The target was an RNA polymerase sigma factor from Bacillales: MYGETEEASGLEDLEYIRAVIAGHRESYAELVLRYQSMVYRVCLKMTDDRFSAEDLAQEVFIQAYQALPSYREQSSFSTWLYQITVRKCLDWRRARVRDRLHRSDANLTEQDTVTWQTPEHELLDKERNEKLHRMIEELQEPYRTVVRLYYLHHCSYQDIANRTRLPIKTVESQLYRARRMMRERGEGLL

The starting binder was a 65-residue minibinder: SEREEMIRMAAKLVQVLLVARGLESLTIEELREIAREVLRKNPGISTEMLFRRALKEAVRQARAR

The site lay on target helices, where a hydrophobic patch (Y28, A29, V32, L33, F61, I62 and Y65) adjoined polar and charged residues, including E30, R50, E54, D55 and Q58. Binder helix 1 ran across it, placing L13, V16 and L17 on the patch and R8 and K12 against target E54. Binder helix 3 covered target L33 with E48, F51 and R52.

All structures and outcomes here were computed, not measured. Each variant was made from, and compared with, the best design so far, called the parent.

## V16M+R52V

V16M+R52V was predicted to destabilize the complex greatly. In the parent, binder V16 nestled against target Q58, F61 and I62, while binder R52 formed a salt bridge with target E30. The variant could not be placed reliably. The longer methionine may have crowded its site, and valine could not keep the salt bridge, but the two effects were not separable.

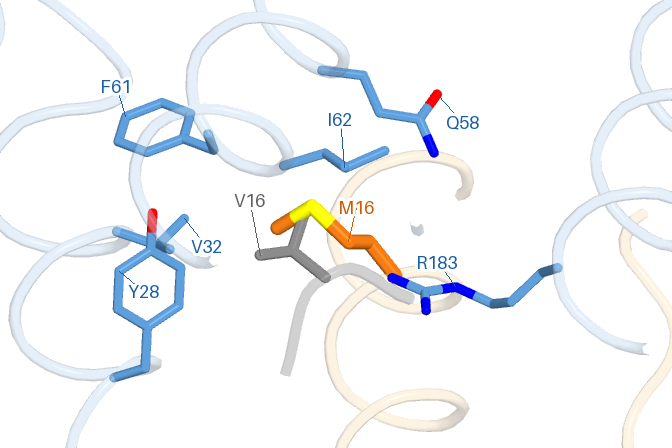
V16M beside target Q58, F61 and I62, with the old side chain gray, the new one orange and target residues blue. Dashes in these pictures mark polar contacts in a single prediction; the discussion ignores those that don't recur across predictions.

## L17F

L17F gave a large predicted loss of stability. The leucine, on binder helix 1, had rested against target Y28 and A29. No dependable binding geometry emerged with phenylalanine, suggesting that its broad, rigid ring fitted this space poorly.

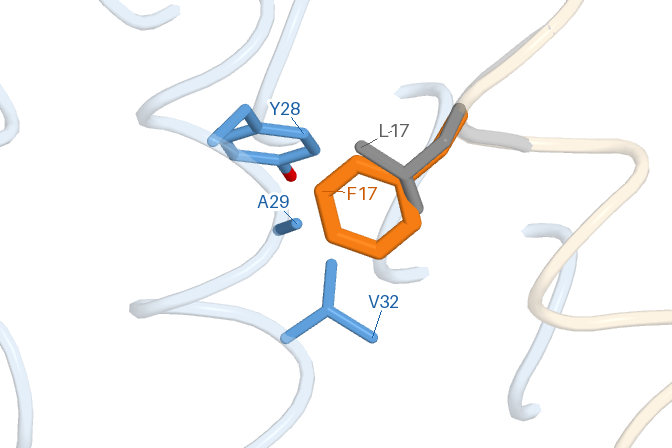
L17F laid onto the parent's pose, with target Y28, A29 and V32.

## R8K+R21P

For R8K+R21P, the prediction was strong destabilization, with the binder's position left uncertain. Binder R8 had lain against target F51 and paired with E54, and binder R21 had touched target E26. Lysine keeps the charge but lacks arginine's flat guanidinium group, while proline can distort a helix. Either might have contributed.

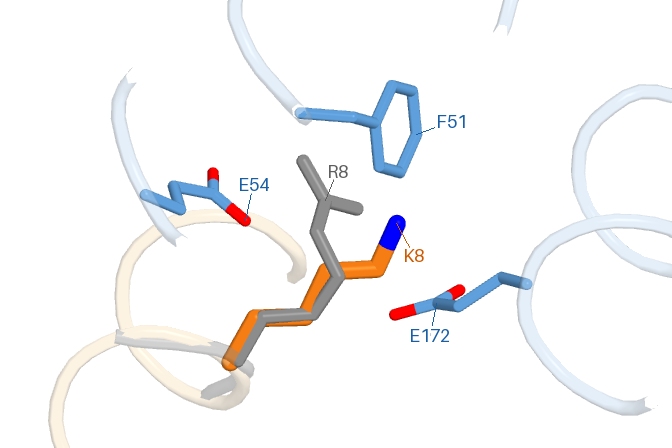
R8K laid onto the parent's pose, near target F51 and E54.

## E48I

E48I was predicted to destabilize the complex. The glutamate on binder helix 3 had leaned on target L33, and the variant had no well-defined placement. Although a hydrophobic residue might seem a natural partner for leucine, the branched isoleucine may not have reproduced glutamate's fit.

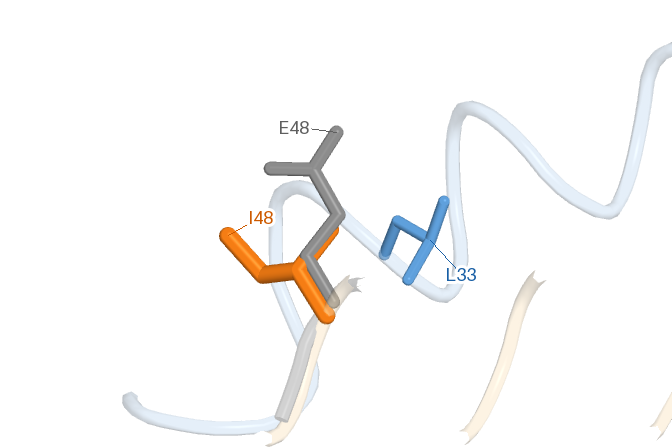
E48I laid onto the parent's pose, beside target L33.

## E48G

E48G brought a predicted loss of stability, again without a trustworthy model of the complex. Glycine has no side chain to offer target L33 and tends to loosen helices. Since isoleucine and glycine both fared worse, glutamate's shape, charge or support of the helix may have mattered.

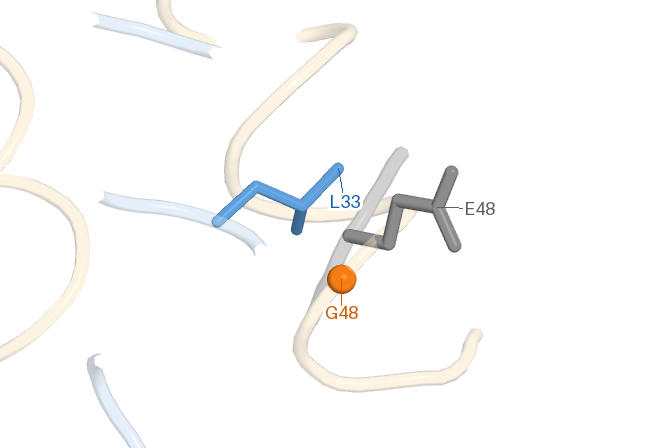
E48G beside target L33.

## R8H+A20K

R8H+A20K produced a large predicted loss, and its contacts could not be assigned. Histidine, shorter and mostly neutral, was unlikely to preserve the salt bridge to target E54. Binder A20 had sat against target Y65, with a backbone hydrogen bond to target R25, so lysine may have lacked room. Neither substitution was tested alone.

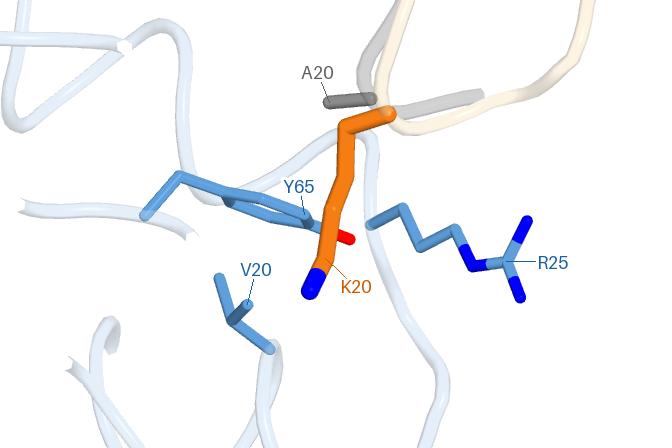
A20K laid onto the parent's pose, with target V20, R25 and Y65.

## Q15R+L17M

Q15R+L17M was predicted to stabilize the complex greatly and became the parent. Binder R15 kept the hydrogen bond to target Q58, although it approached the like-charged target R183. Binder M17 retained the packing against target Y28 and A29 and also reached E26, which binder R21 ceased to pack against.

Flexible, unbranched methionine may have followed this surface better than leucine or phenylalanine. The gain nevertheless belonged to the pair, since neither substitution was isolated.

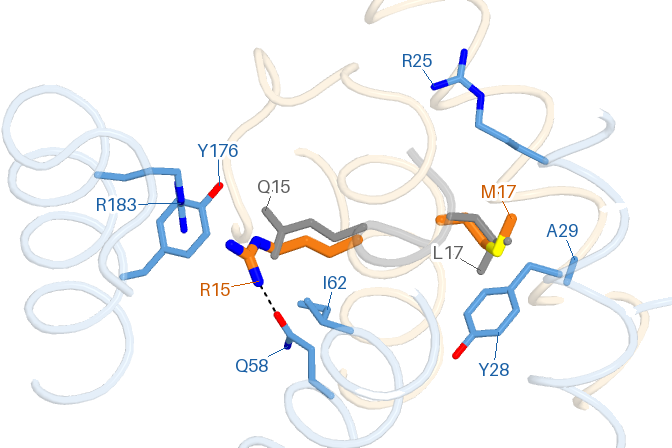
Q15R and L17M among target Y28, A29, Q58 and R183.

## A20R+L26S

A large predicted loss followed from A20R+L26S, with no reliable bound arrangement. Binder A20 had met target Y65 through both packing and a backbone hydrogen bond, a close approach that arginine may have blocked. Binder L26, in a loop, had made a backbone hydrogen bond to target Y176, which serine might have disturbed by reshaping the loop.

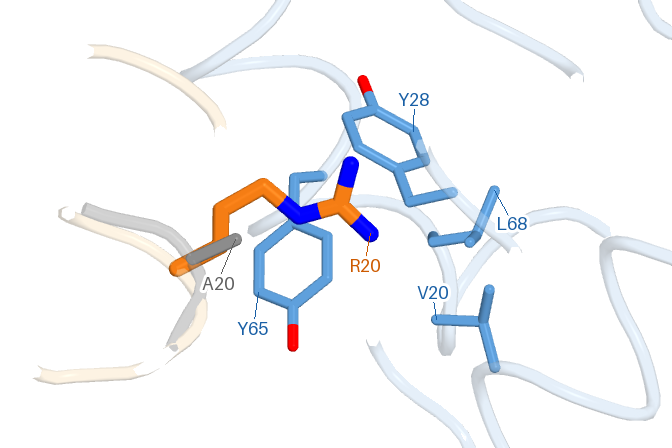
A20R laid onto the parent's pose, with target V20, Y28, Y65 and L68.

## E5H

E5H gave a predicted gain in stability and was carried forward. The glutamate had formed a salt bridge with target R50. Histidine instead packed against target Y40, R50 and E54 and hydrogen-bonded to E54. Binder E2 took over the pairing with target R50, although binder R8 now lay near that positive charge. The ring's added packing and hydrogen bond plausibly outweighed any repulsion.

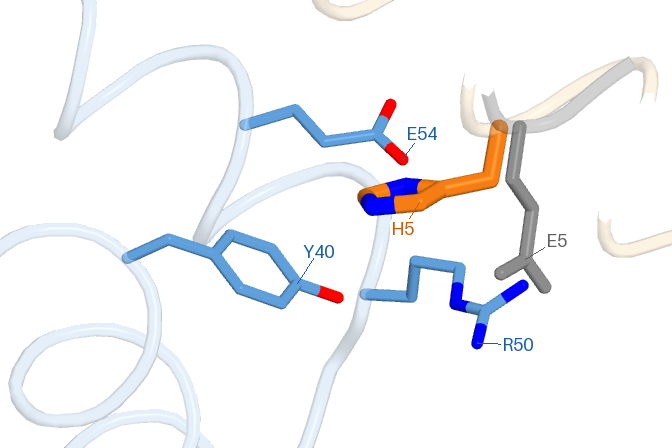
E5H with target Y40, R50 and E54.

## R52K

R52K left predicted stability about the same and was not kept. Lysine still lay against target L33 but lost the salt bridge to target E30, while binder R21 regained contact with target E26. That particular bridge therefore seemed dispensable, at least while the position stayed positive.

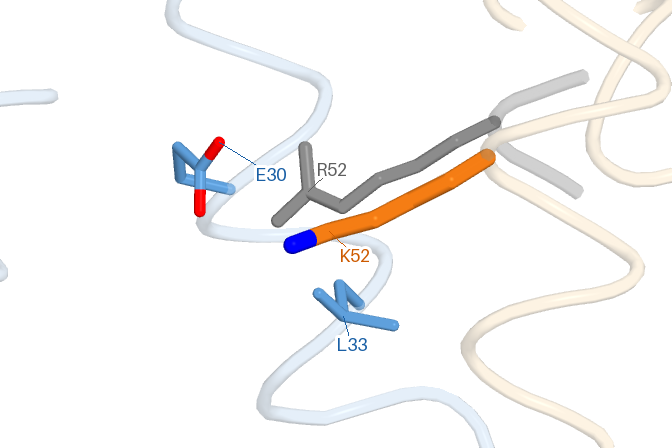
R52K beside target E30 and L33.

## R21M

R21M made no appreciable difference to the prediction, so the parent stood. Binder R21 had only grazed target R25 and E26, and methionine merely brushed R25. This side chain apparently contributed little at the edge of the interface.

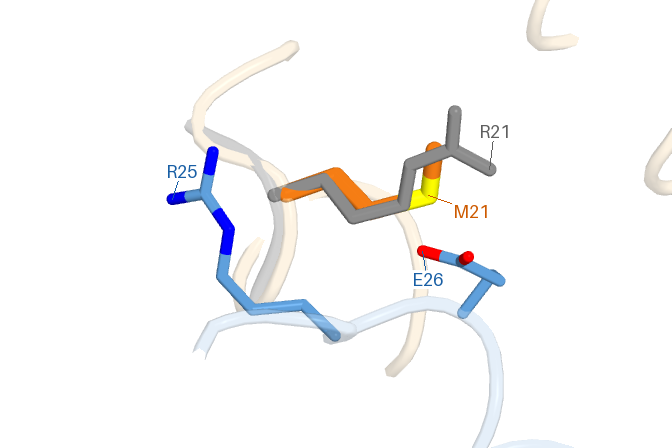
R21M near target R25 and E26.

## E2Y

With E2Y, the complex was predicted to be about as stable as before, and the parent was retained. Tyrosine gave up the salt bridge to target R50 without finding a lasting partner, and binder H5 also stopped packing against that arginine. Contacts with target R50 thus appeared to matter little.

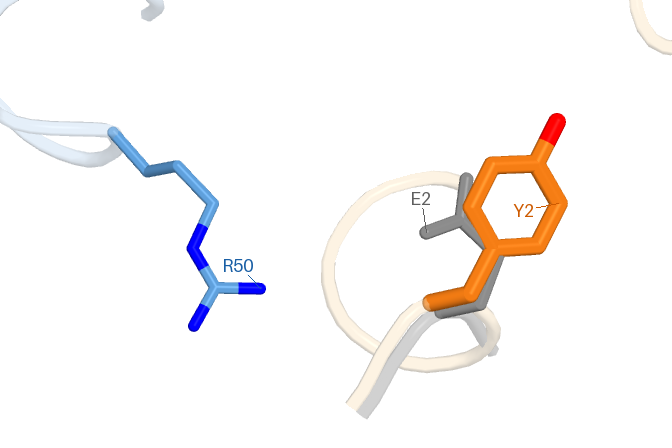
E2Y near target R50.

## R21M+R32K

R21M+R32K was predicted to be neutral and was not adopted. Methionine again only skimmed target R25. Binder position 32, on helix 2, had no persistent target contact as either arginine or lysine, consistent with the unchanged outcome.

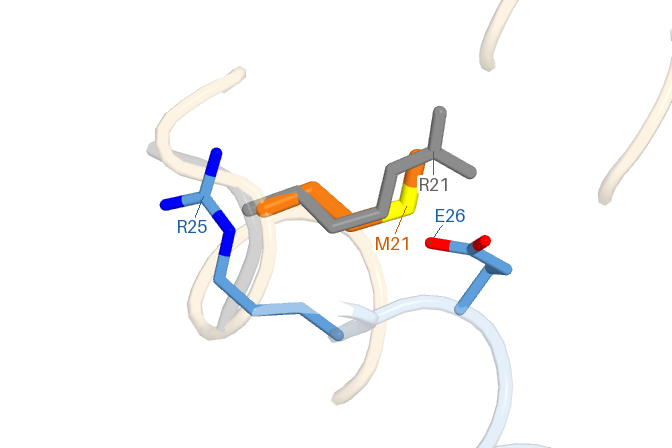
R21M from the double variant, near target R25 and E26.

## A20D+L55Y

A20D+L55Y was predicted to destabilize the complex severely, leaving its geometry unresolved. Binder A20 had packed against target Y65 and made backbone hydrogen bonds to target R25 and Y65, and aspartate may have buried a charge there. Binder L55 had scarcely reached target A29, but a bulkier tyrosine could also have interfered.

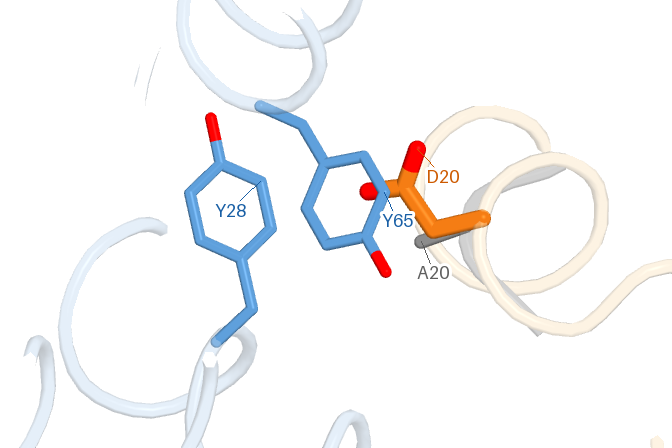
A20D laid onto the parent's pose, with target Y28 and Y65.

## I28L

I28L brought neither a predicted gain nor a loss, and the parent stayed. Neither isomer at this position on binder helix 2 engaged the target consistently, so the exchange probably left the interface undisturbed.

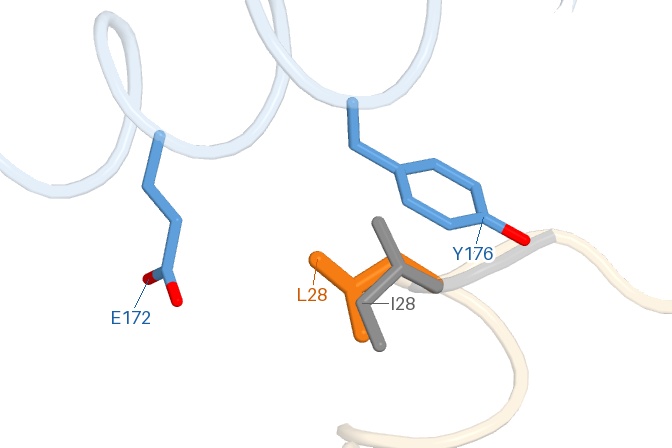
I28L with the parent laid onto the variant's pose, showing target E172 and Y176.

## K12N

K12N left predicted stability essentially unchanged and was not carried forward. Lysine had formed salt bridges with target E54 and D55. Asparagine lost both, but hydrogen-bonded to the backbone of target E54 and met target Q58 through packing and a backbone hydrogen bond. These neutral contacts may have compensated for the ion pairs.

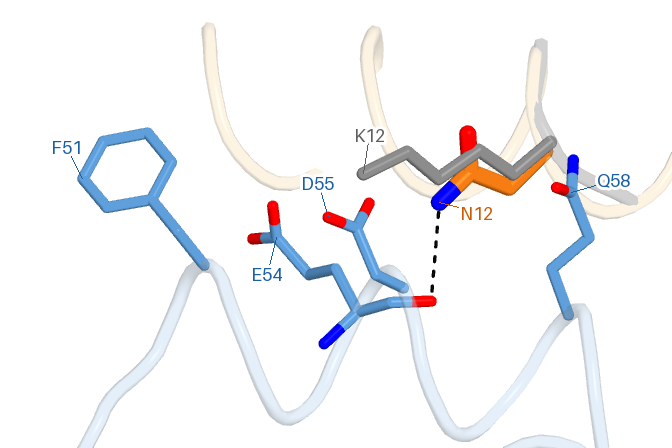
K12N among target F51, E54, D55 and Q58.

## R8N+R52E

R8N+R52E caused a large predicted loss. Binder N8 hydrogen-bonded to target E54 but lacked arginine's salt bridge and its packing against target F51. Binder E52 still touched target L33, but replaced the partner of target E30 with a like charge. Both substitutions plausibly weakened the match to these acidic residues, in unknown shares.

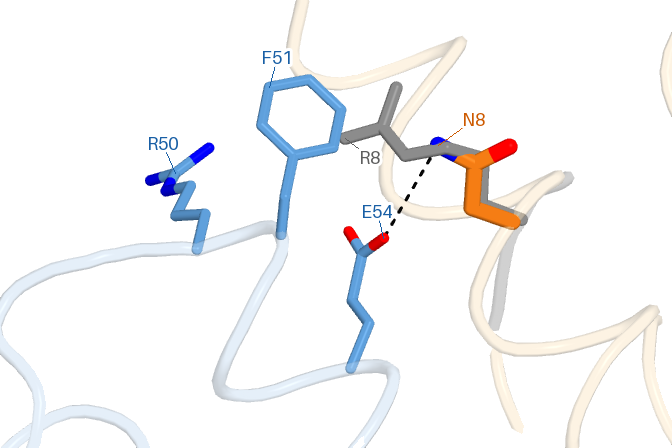
R8N with target R50, F51 and E54.

## H5R+R21P

H5R+R21P was predicted to destabilize the complex strongly. Binder R5 packed only against target R50, losing histidine's contacts with Y40 and E54, while binder P21 lay against target R25. Elsewhere, binder E2 lost its salt bridge to target R50, and binder R15 and A20 lost hydrogen bonds to target Q58 and Y65, respectively. Such widespread losses suggested a shift of helix 1, which either substitution could have caused.

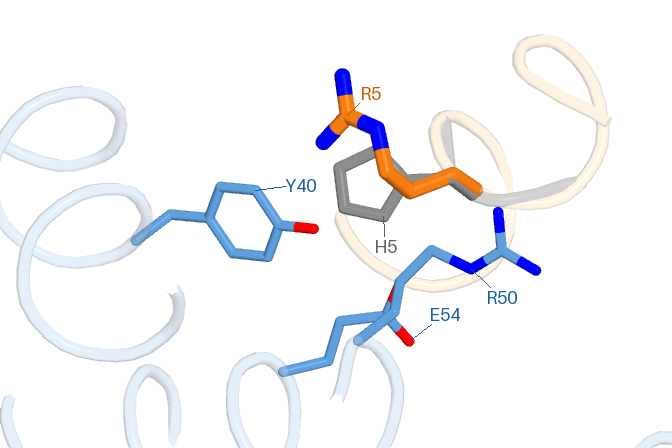
H5R with the parent laid onto the variant's pose, showing target Y40, R50 and E54.

## The design and its interface

The best design carried E5H+Q15R+L17M, with a large predicted gain in stability over the start and a confidently modelled interface: SEREHMIRMAAKLVRVMLVARGLESLTIEELREIAREVLRKNPGISTEMLFRRALKEAVRQARAR

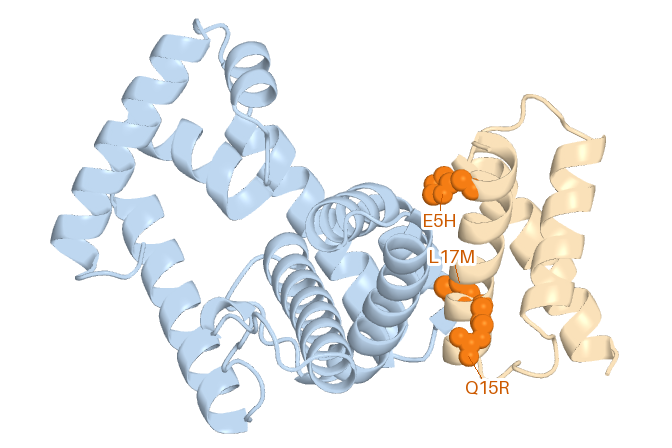
The whole final complex, with the target pale blue, the binder pale orange and the side chains that differ from the start as orange spheres.

The predictions favored a binder whose helix 1 laid L13, V16, M17, V19 and A20 along the target's hydrophobic patch. Flexible methionine at binder position 17, together with arginine at 15 bonding to target Q58, gave the largest predicted gain. Compact valine at 16 and alanine at 20 appeared suitable, although their replacements were tested only in pairs.

Around target Y40, F51 and E54, the favored binder residues were histidine at 5 and arginine at 8, each combining packing with a polar interaction, alongside the unvaried M9 and either lysine or asparagine at 12. On helix 3, the predictions preferred glutamate at 48 and a positive residue at 52, which joined binder F51 over target L33.

Binder positions 2, 21, 28 and 32 accepted some substitutions without benefit. The predictions argued against phenylalanine at 17 and isoleucine or glycine at 48. Less certainly, because the evidence came from paired substitutions, they also disfavored enlarging V16, placing bulky or charged residues at 20, putting proline at 21 or arginine at 5, replacing R8, and removing the positive charge at 52.